The surface this binder covers on its target, a DUF503 domain-containing protein, is mostly a stretch of beta strands. Valines and isoleucines lie there beside small polar side chains, and the bordering loops include one that carries a tryptophan. The binder is a helical minibinder of 90 residues.

The target sequence: MIVIALLTLDIHIPHAHSLKDKRMIVRSLKDRLRAKFNVSVSEVDHQELWQRAQVSVVTVGSDESFLQKVLEEAADEAERIAPECMIQTNIEIV

The starting binder sequence: MSDSSLTREEREELLAEALREARQEIADLLERYRSRFSGEQQARLRSIAERALESVRLANTFLALFLQIDRAGSPDEFVDALDALITAMQ

The predicted pose of the binder on its target:
Amino acid sequence: MIVIALLTLDIHIPHAHSLKDKRMIVRSLKDRLRAKFNVSVSEVDHQELWQRAQVSVVTVGSDESFLQKVLEEAADEAERIAPECMIQTNIEIV
Amino acid sequence: MSDSSLTREEREELLAEALREARQEIADLLERYRSRFSGEQQARLRSIAERALESVRLANTFLALFLQIDRAGSPDEFVDALDALITAMQ
């Protein structure tokens, strides 16, 4: 049985002053999350805004509680990676 | 500087380019993994992909889950999972 867990990161970057600044921060976030967790990570919305990004983190497995914990840790790590950002997180089992 | 966005035309061009790239990536993945799926499963995948290509958000979500294919159970479970994810994100 396959379970899908989805973490959505809604990120506000008040200190970004260009799309380039935002893209560097988001790329670092994505690369570091991919390196630490067995997840797929993608920027899914707000590509045109320099102070906003929506990032989806997806993982699959057979154990809902384990996947929830992995994504909770990924959300905590995202806040450590980007402590100057305001990040709202939502985890859902699909 | 304020939190201003690109013009509408510039935004539309960026999103159109992103969708073209996602369409090509999805096509490449579907061909690369073609032998893992029956003809019926391939038809379902193409249908799910067309729904996902409504937006960059859905298309990139489709691609993200597809990269997890080796962690899926069976082909039917994987196709069902993609369908469920795209449906949940719509």
């Amino acid at each position: 049985m396959i379970v899908i867990a989805l973490l959505t990161l809604d990120i506000h970057i008040p200190h970004a002053h260009s799309l380039k600044d935002k893209r560097m921060i988001v790329r670092s976030l994505k690369d570091r999350l991919r390196a630490k967790f067995n997840v797929s990570v993608s920027e899914v919305d707000h590509q045109e805004l320099w102070q906003r990004a929506q990032v989806s983190v997806v993982t699959v497995g057979s154990d809902e509680s384990f996947l929830q914990k992995v994504l909770e840790e990924a959300a905590d790590e995202a806040e450590r990676i980007a402590p100057e950002c305001m990040i709202q997180t939502n985890i859902e089992i699909v | 500087m304020s939190d201003s966005s690109l013009t509408r035309e510039e935004r539309e061009e960026l999103l159109a380019e992103a969708l073209r790239e996602a369409r090509q990536e999805i096509a490449d993945l579907l061909e690369r993994y073609r032998s893992r799926f029956s003809g019926e499963q391939q038809a379902r995948l193409r249908s799910i992909a067309e729904r996902a290509l409504e937006s960059v958000r859905l298309a990139n979500t489709f691609l993200a889950l597809f990269l997890q294919i080796d962690r899926a159970g069976s082909p039917d479970e994987f196709v069902d999972a993609l369908d469920a994810l795209i449906t949940a994100m719509q």

Every structure and outcome here is a model's prediction, and none has been measured in the lab. Each variant makes one replacement in the working design, the highest-ranked binder up to that point, and is compared with it.

What does changing alanine 84 to leucine do? This alanine, in the binder's fourth helix, only grazes the target's Val94. The variant ranks about level with the working design. Leucine settles against Val94, while the binder's Asp3 loses contact with the target's Trp50. A closer hydrophobic contact here seems to bring no net gain.

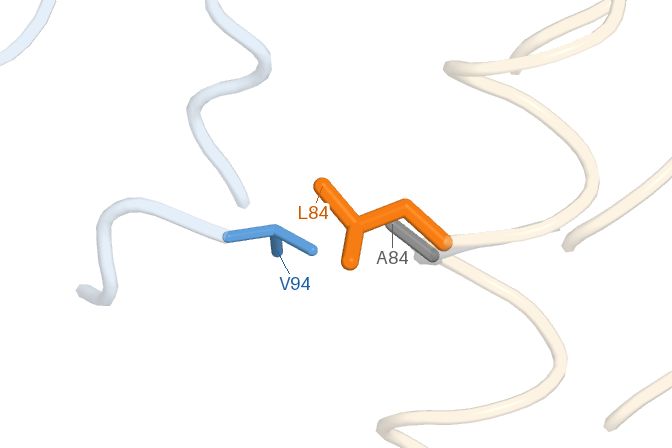
Alanine 84 to leucine beside the target's Val94, with the old side chain in gray, the new one in orange and target residues in blue. In every panel, a dashed line is a polar contact in that particular model; the description keeps to bonds found in a majority of the models.

How about serine 5 to histidine? The serine sits in the binder's opening loop and has no lasting contact with the target. By the model, binding is about as likely as before. Histidine rests on the target's Trp50, but the binder's Asp3 lets go of that residue, so one contact may simply stand in for another.

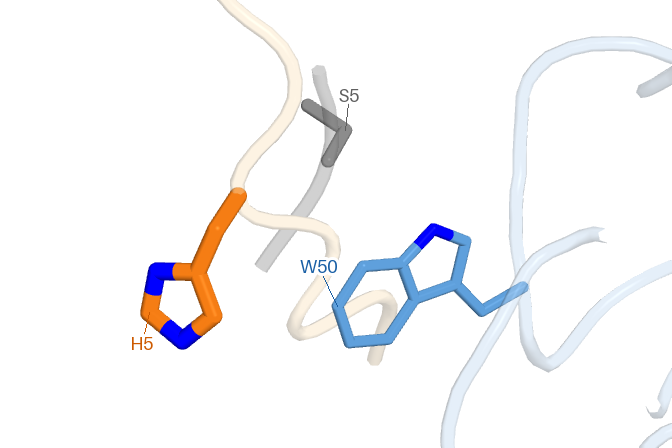
Serine 5 to histidine near the target's Trp50, with the old binder laid onto the new pose.

What follows from changing alanine 72 to glutamine? Located in the loop between the binder's third and fourth helices, the alanine brushes the target's Ile2. This variant ranks lower, and the model cannot place it on the target with confidence. A larger polar side chain may fit poorly here, though there are no reliable contacts to confirm that.

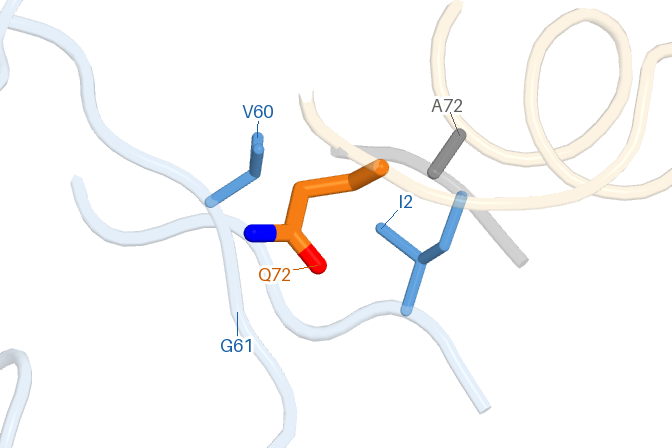
Alanine 72 to glutamine, shown with the target's Ile2, Val60 and Gly61.

Does serine 2 to methionine make a difference? Near the tip of the binder's opening loop, the serine makes faint contact with the target's Trp50. The ranking is essentially unchanged. Methionine only skims Trp50 and neighboring Gln51, so its extra length apparently finds nothing firm to hold.

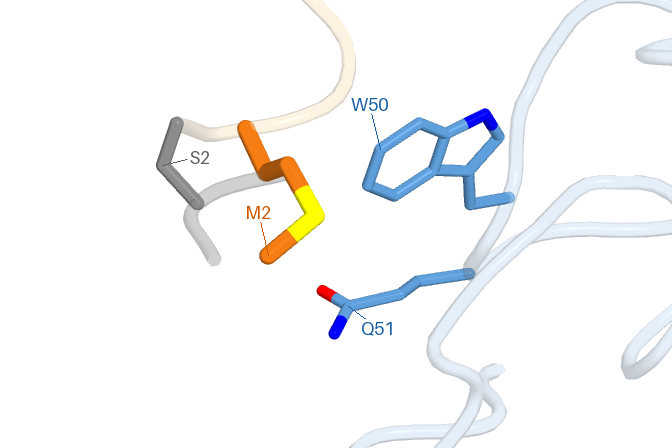
Serine 2 to methionine, with the target's Trp50 and Gln51.

What is the effect of leucine 67 to asparagine? The leucine belongs to the binder's third helix and just reaches the target's Ser40. The model finds this variant no more or less likely to bind. Asparagine's contact with Ser40 is just as slight, suggesting a peripheral position that accepts either chemistry.

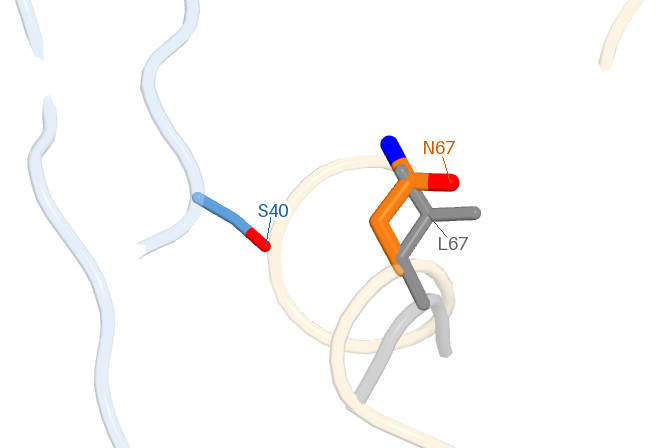
Leucine 67 to asparagine next to the target's Ser40.

And one residue along, glutamine 68 to asparagine? The glutamine hydrogen-bonds to the target's Ser40 and lies against its Val60. The variant is less likely to bind, by the model, and no dependable bound arrangement emerges. Asparagine has the same amide on a side chain one carbon shorter, so reach probably matters here.

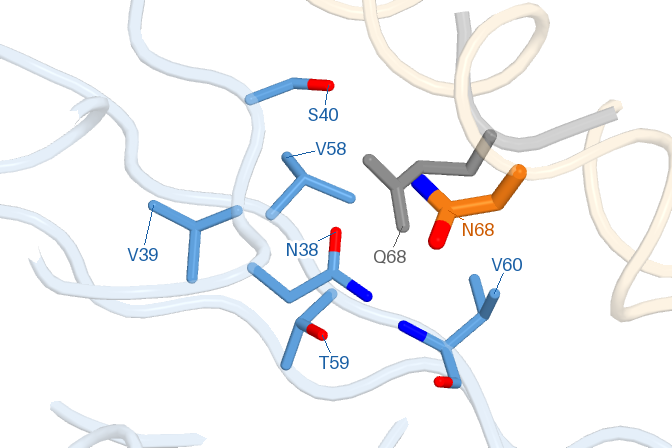
Glutamine 68 to asparagine near the target's Ser40 and Val60, with the variant laid onto the earlier design's pose.

How does alanine 84 to serine fare? The alanine's light touch is again on the target's Val94. The variant ranks about the same, so the starting sequence remains the working design. Serine also just grazes Val94, and its hydroxyl appears to find no partner on the target.

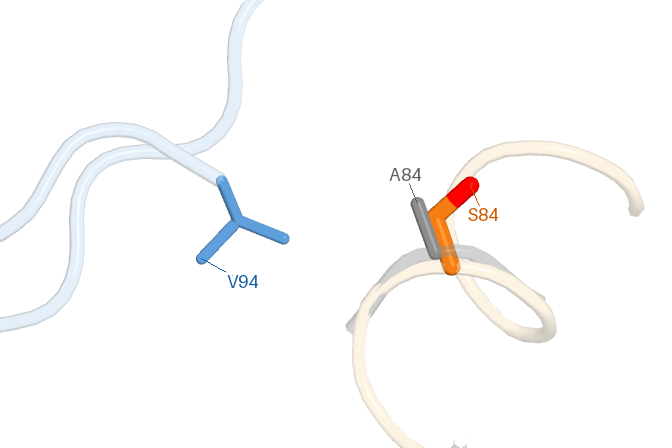
Alanine 84 to serine beside the target's Val94.

What comes of changing leucine 14 to phenylalanine? This leucine, in the binder's first helix, has marginal contact with the target's Arg23. Predicted binding holds about steady. The ring lies against the target's Gln47 and Glu48, while the binder's Asp3 leaves the target's Trp50, and the gain and loss may offset each other.

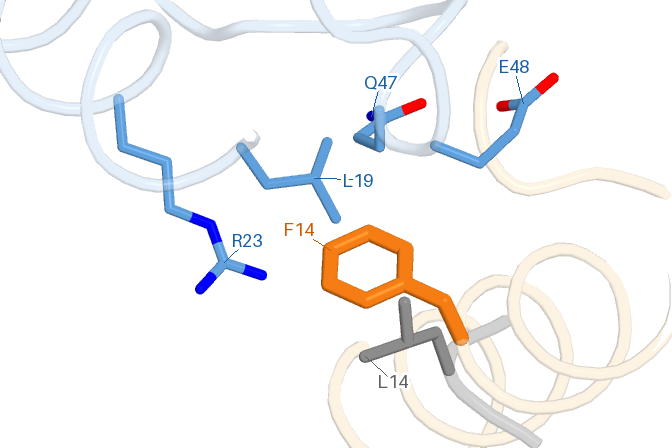
Leucine 14 to phenylalanine among the target's Leu19, Arg23, Gln47 and Glu48.

What about alanine 84 to arginine? The alanine still makes only its glancing contact with the target's Val94. This variant ranks higher and becomes the working design. Arginine forms a hydrogen bond to the backbone of the target's Ile2. A donor on a long side chain is the likely advantage, since leucine's side chain has no donor and serine's is much shorter.

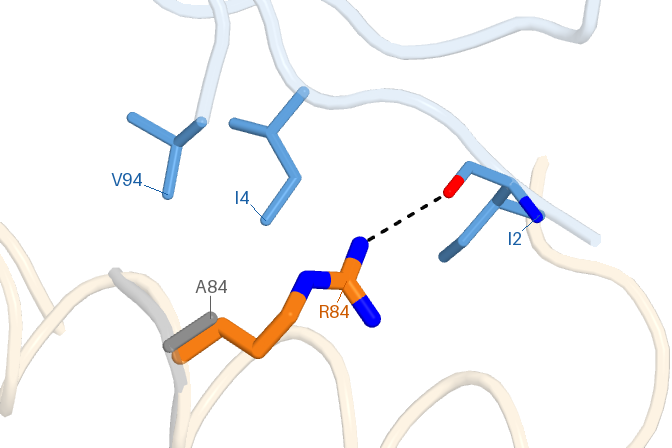
Alanine 84 to arginine, with the target's Ile2, Ile4 and Val94.

How does the model judge glutamine 68 to alanine? In the working design, the glutamine hydrogen-bonds to the target's Ser40 and presses against both Ser40 and Val60. The variant is far less likely to bind, by the model. Alanine offers only a backbone hydrogen bond to Ser40. The binder's Ala64 also loses the target's Val58, and the binder's Arg71 gives up its bond to the Val60 backbone while gaining one to the target's Asn38. Glutamine seems to help seat this whole stretch of helix.

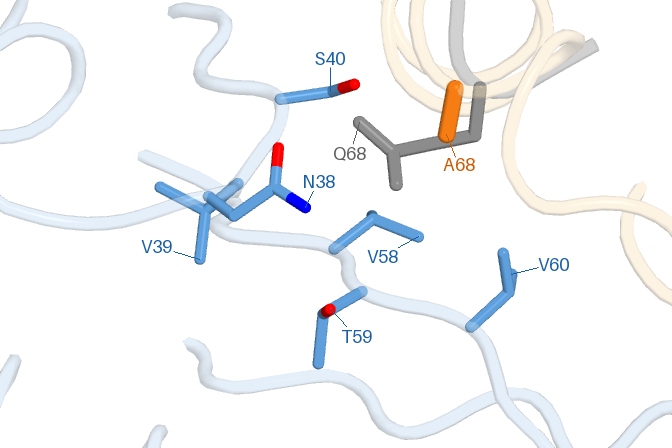
Glutamine 68 to alanine, facing the target's Asn38, Ser40, Val58 and Val60.

Where does leucine 85 to valine land? In the working design, this fourth-helix leucine lightly touches the target's Ile4, Leu6 and Val94. The variant ranks lower. Valine actually sits more firmly against Ile4 and Val94, so its own contacts do not explain the drop. The binder's Ala64 does lose the target's Val58, and valine's weaker preference for helices may contribute.

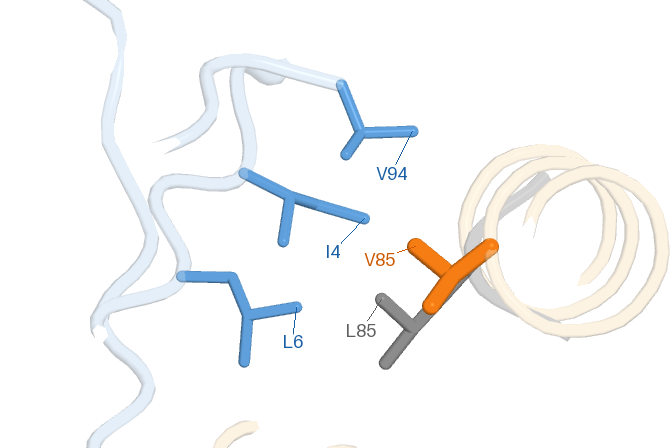
Leucine 85 to valine, with the target's Ile4, Leu6 and Val94.

Does methionine 1 to glutamate shift the ranking? The binder's first residue has only a passing contact with the target's Gln51. The variant comes out roughly even and is not kept. Glutamate makes no consistent contact with the target, as might be expected of a loose chain end.

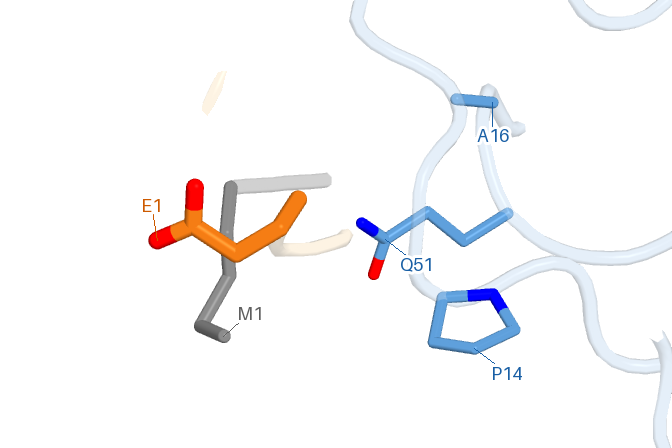
Methionine 1 to glutamate, shown with the target's Pro14, Ala16 and Gln51.

What happens with leucine 14 to isoleucine? In the current working design, the leucine rests against the target's Leu19 and Glu48. The model rates the variant more likely to bind, and Ile14 is carried forward alongside Arg84. Isoleucine keeps the same partners, and the binder's Asp3 loses contact with the target's Leu49, so the contacts leave the gain unexplained. Its different branching may simply fit better.

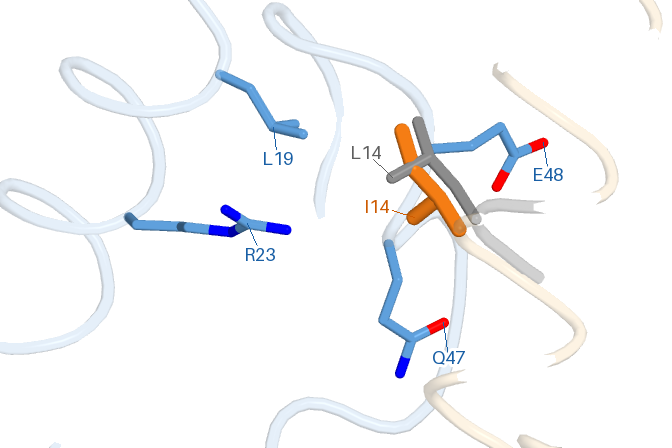
Leucine 14 to isoleucine among the target's Leu19, Arg23, Gln47 and Glu48.

What does glutamine 68 to serine do? The glutamine still spans the target's Ser40 and Val60, with a hydrogen bond to the former. This variant ranks far lower. Serine keeps a hydrogen bond to Ser40 but loses Val60, and the binder's Ala64, Leu65 and Ala81 part from the target's Val58, Ile4 and Ile2, respectively. New contacts from the binder's Asp3 to the target's Leu49, Trp50 and Gln51 do not compensate. Taken with asparagine and alanine, this suggests that the position needs glutamine's length as well as its polar tip.

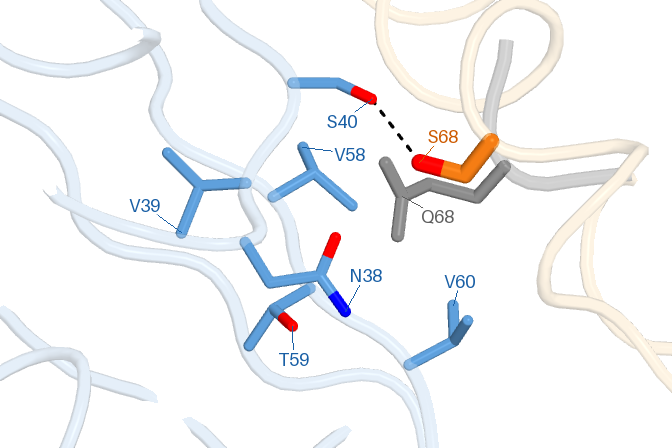
Glutamine 68 to serine, facing the target's Ser40, Val58 and Val60.

How does arginine 84 to tryptophan compare? The arginine hydrogen-bonds to the backbone of the target's Ile2. By the model, binding becomes much less likely. Tryptophan and the binder's Leu85 both lean on the target's Val94, but the Ile2 bond is gone, as is the bond from the binder's Glu77 to the backbone of the target's Met1. As with leucine at position 84, hydrophobic contact with Val94 seems worth less than a polar link to the start of the target chain.

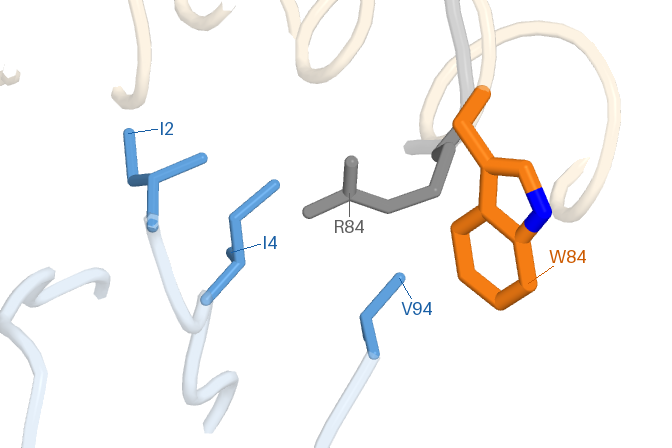
Arginine 84 to tryptophan, with the target's Ile2, Ile4 and Val94.

What is the result of threonine 61 to leucine? The threonine, in the binder's third helix, scarcely reaches the target's Val44. The variant ranks higher and takes over as the working design. Leucine fits against Val44, and elsewhere the binder's Leu6 meets the target's Trp50 and the binder's Ile14 meets the target's Gln47. A longer, nonpolar side chain probably covers the valine better, and leucine also suits a helix.

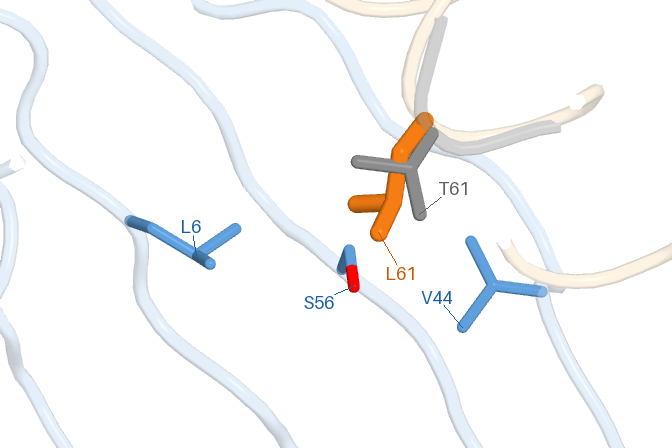
Threonine 61 to leucine, with the target's Leu6, Val44 and Ser56.

And at the same position, leucine 61 to valine? The leucine lies against the target's Val44. The variant is less likely to bind, by the model, so leucine stays. Valine still contacts Val44, though the binder's Glu77 loses contact with the target's Ile2. Valine and threonine are both short and branch next to the backbone, which suggests that leucine's advantage involves reach or helix preference beyond being nonpolar.

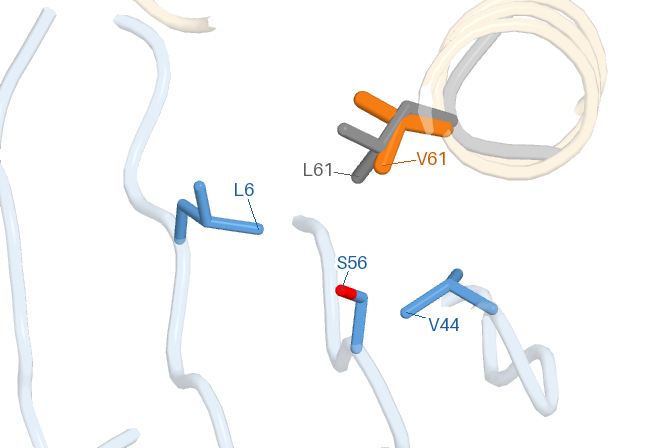
Leucine 61 to valine, with the target's Leu6, Val44 and Ser56.

The best design overall carries three replacements: leucine 14 to isoleucine, threonine 61 to leucine and alanine 84 to arginine. It ranks far higher than the start, and the model is confident in its predicted interface.

Its sequence: MSDSSLTREEREEILAEALREARQEIADLLERYRSRFSGEQQARLRSIAERALESVRLANLFLALFLQIDRAGSPDEFVDALDRLITAMQ

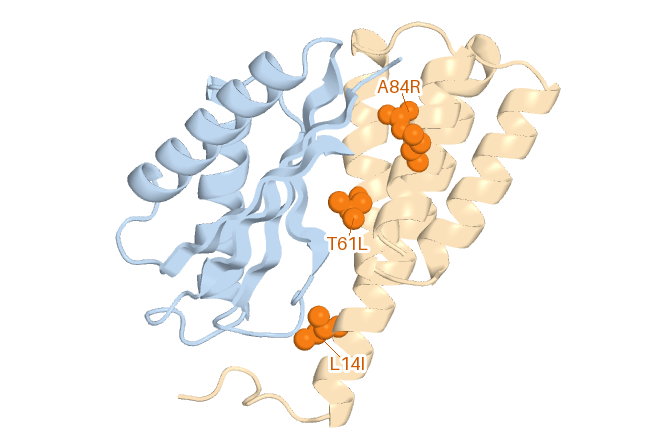
The whole final complex, with the target in pale blue, the binder in pale orange and the side chains that differ from the start as orange spheres.

For this target, the predictions favor a helix laid across the strands, mixing hydrogen bonds with hydrophobic contact. On the binder's third helix, position 68 calls for glutamine, which reaches both the target's Ser40 and Val60, and position 61 does best with leucine against the target's Val44. Around them, the binder's Arg57, Asn60 and Arg71 hydrogen-bond to the target's backbone, while its Ala64 and Leu65 cover the target's Val58, though no variant tests these positions.

On the binder's flanking helices, the predictions favor arginine at 84 to reach the backbone of the target's Ile2, leucine over valine at 85, and isoleucine at 14 against the target's Leu19, Gln47 and Glu48. The replacements tried at binder positions 1, 2, 5 and 67 make little difference. The changes to avoid, by the model, are shortening Gln68, trading Arg84 for a bulky aromatic ring, putting valine at 61 or 85, and enlarging Ala72 to glutamine.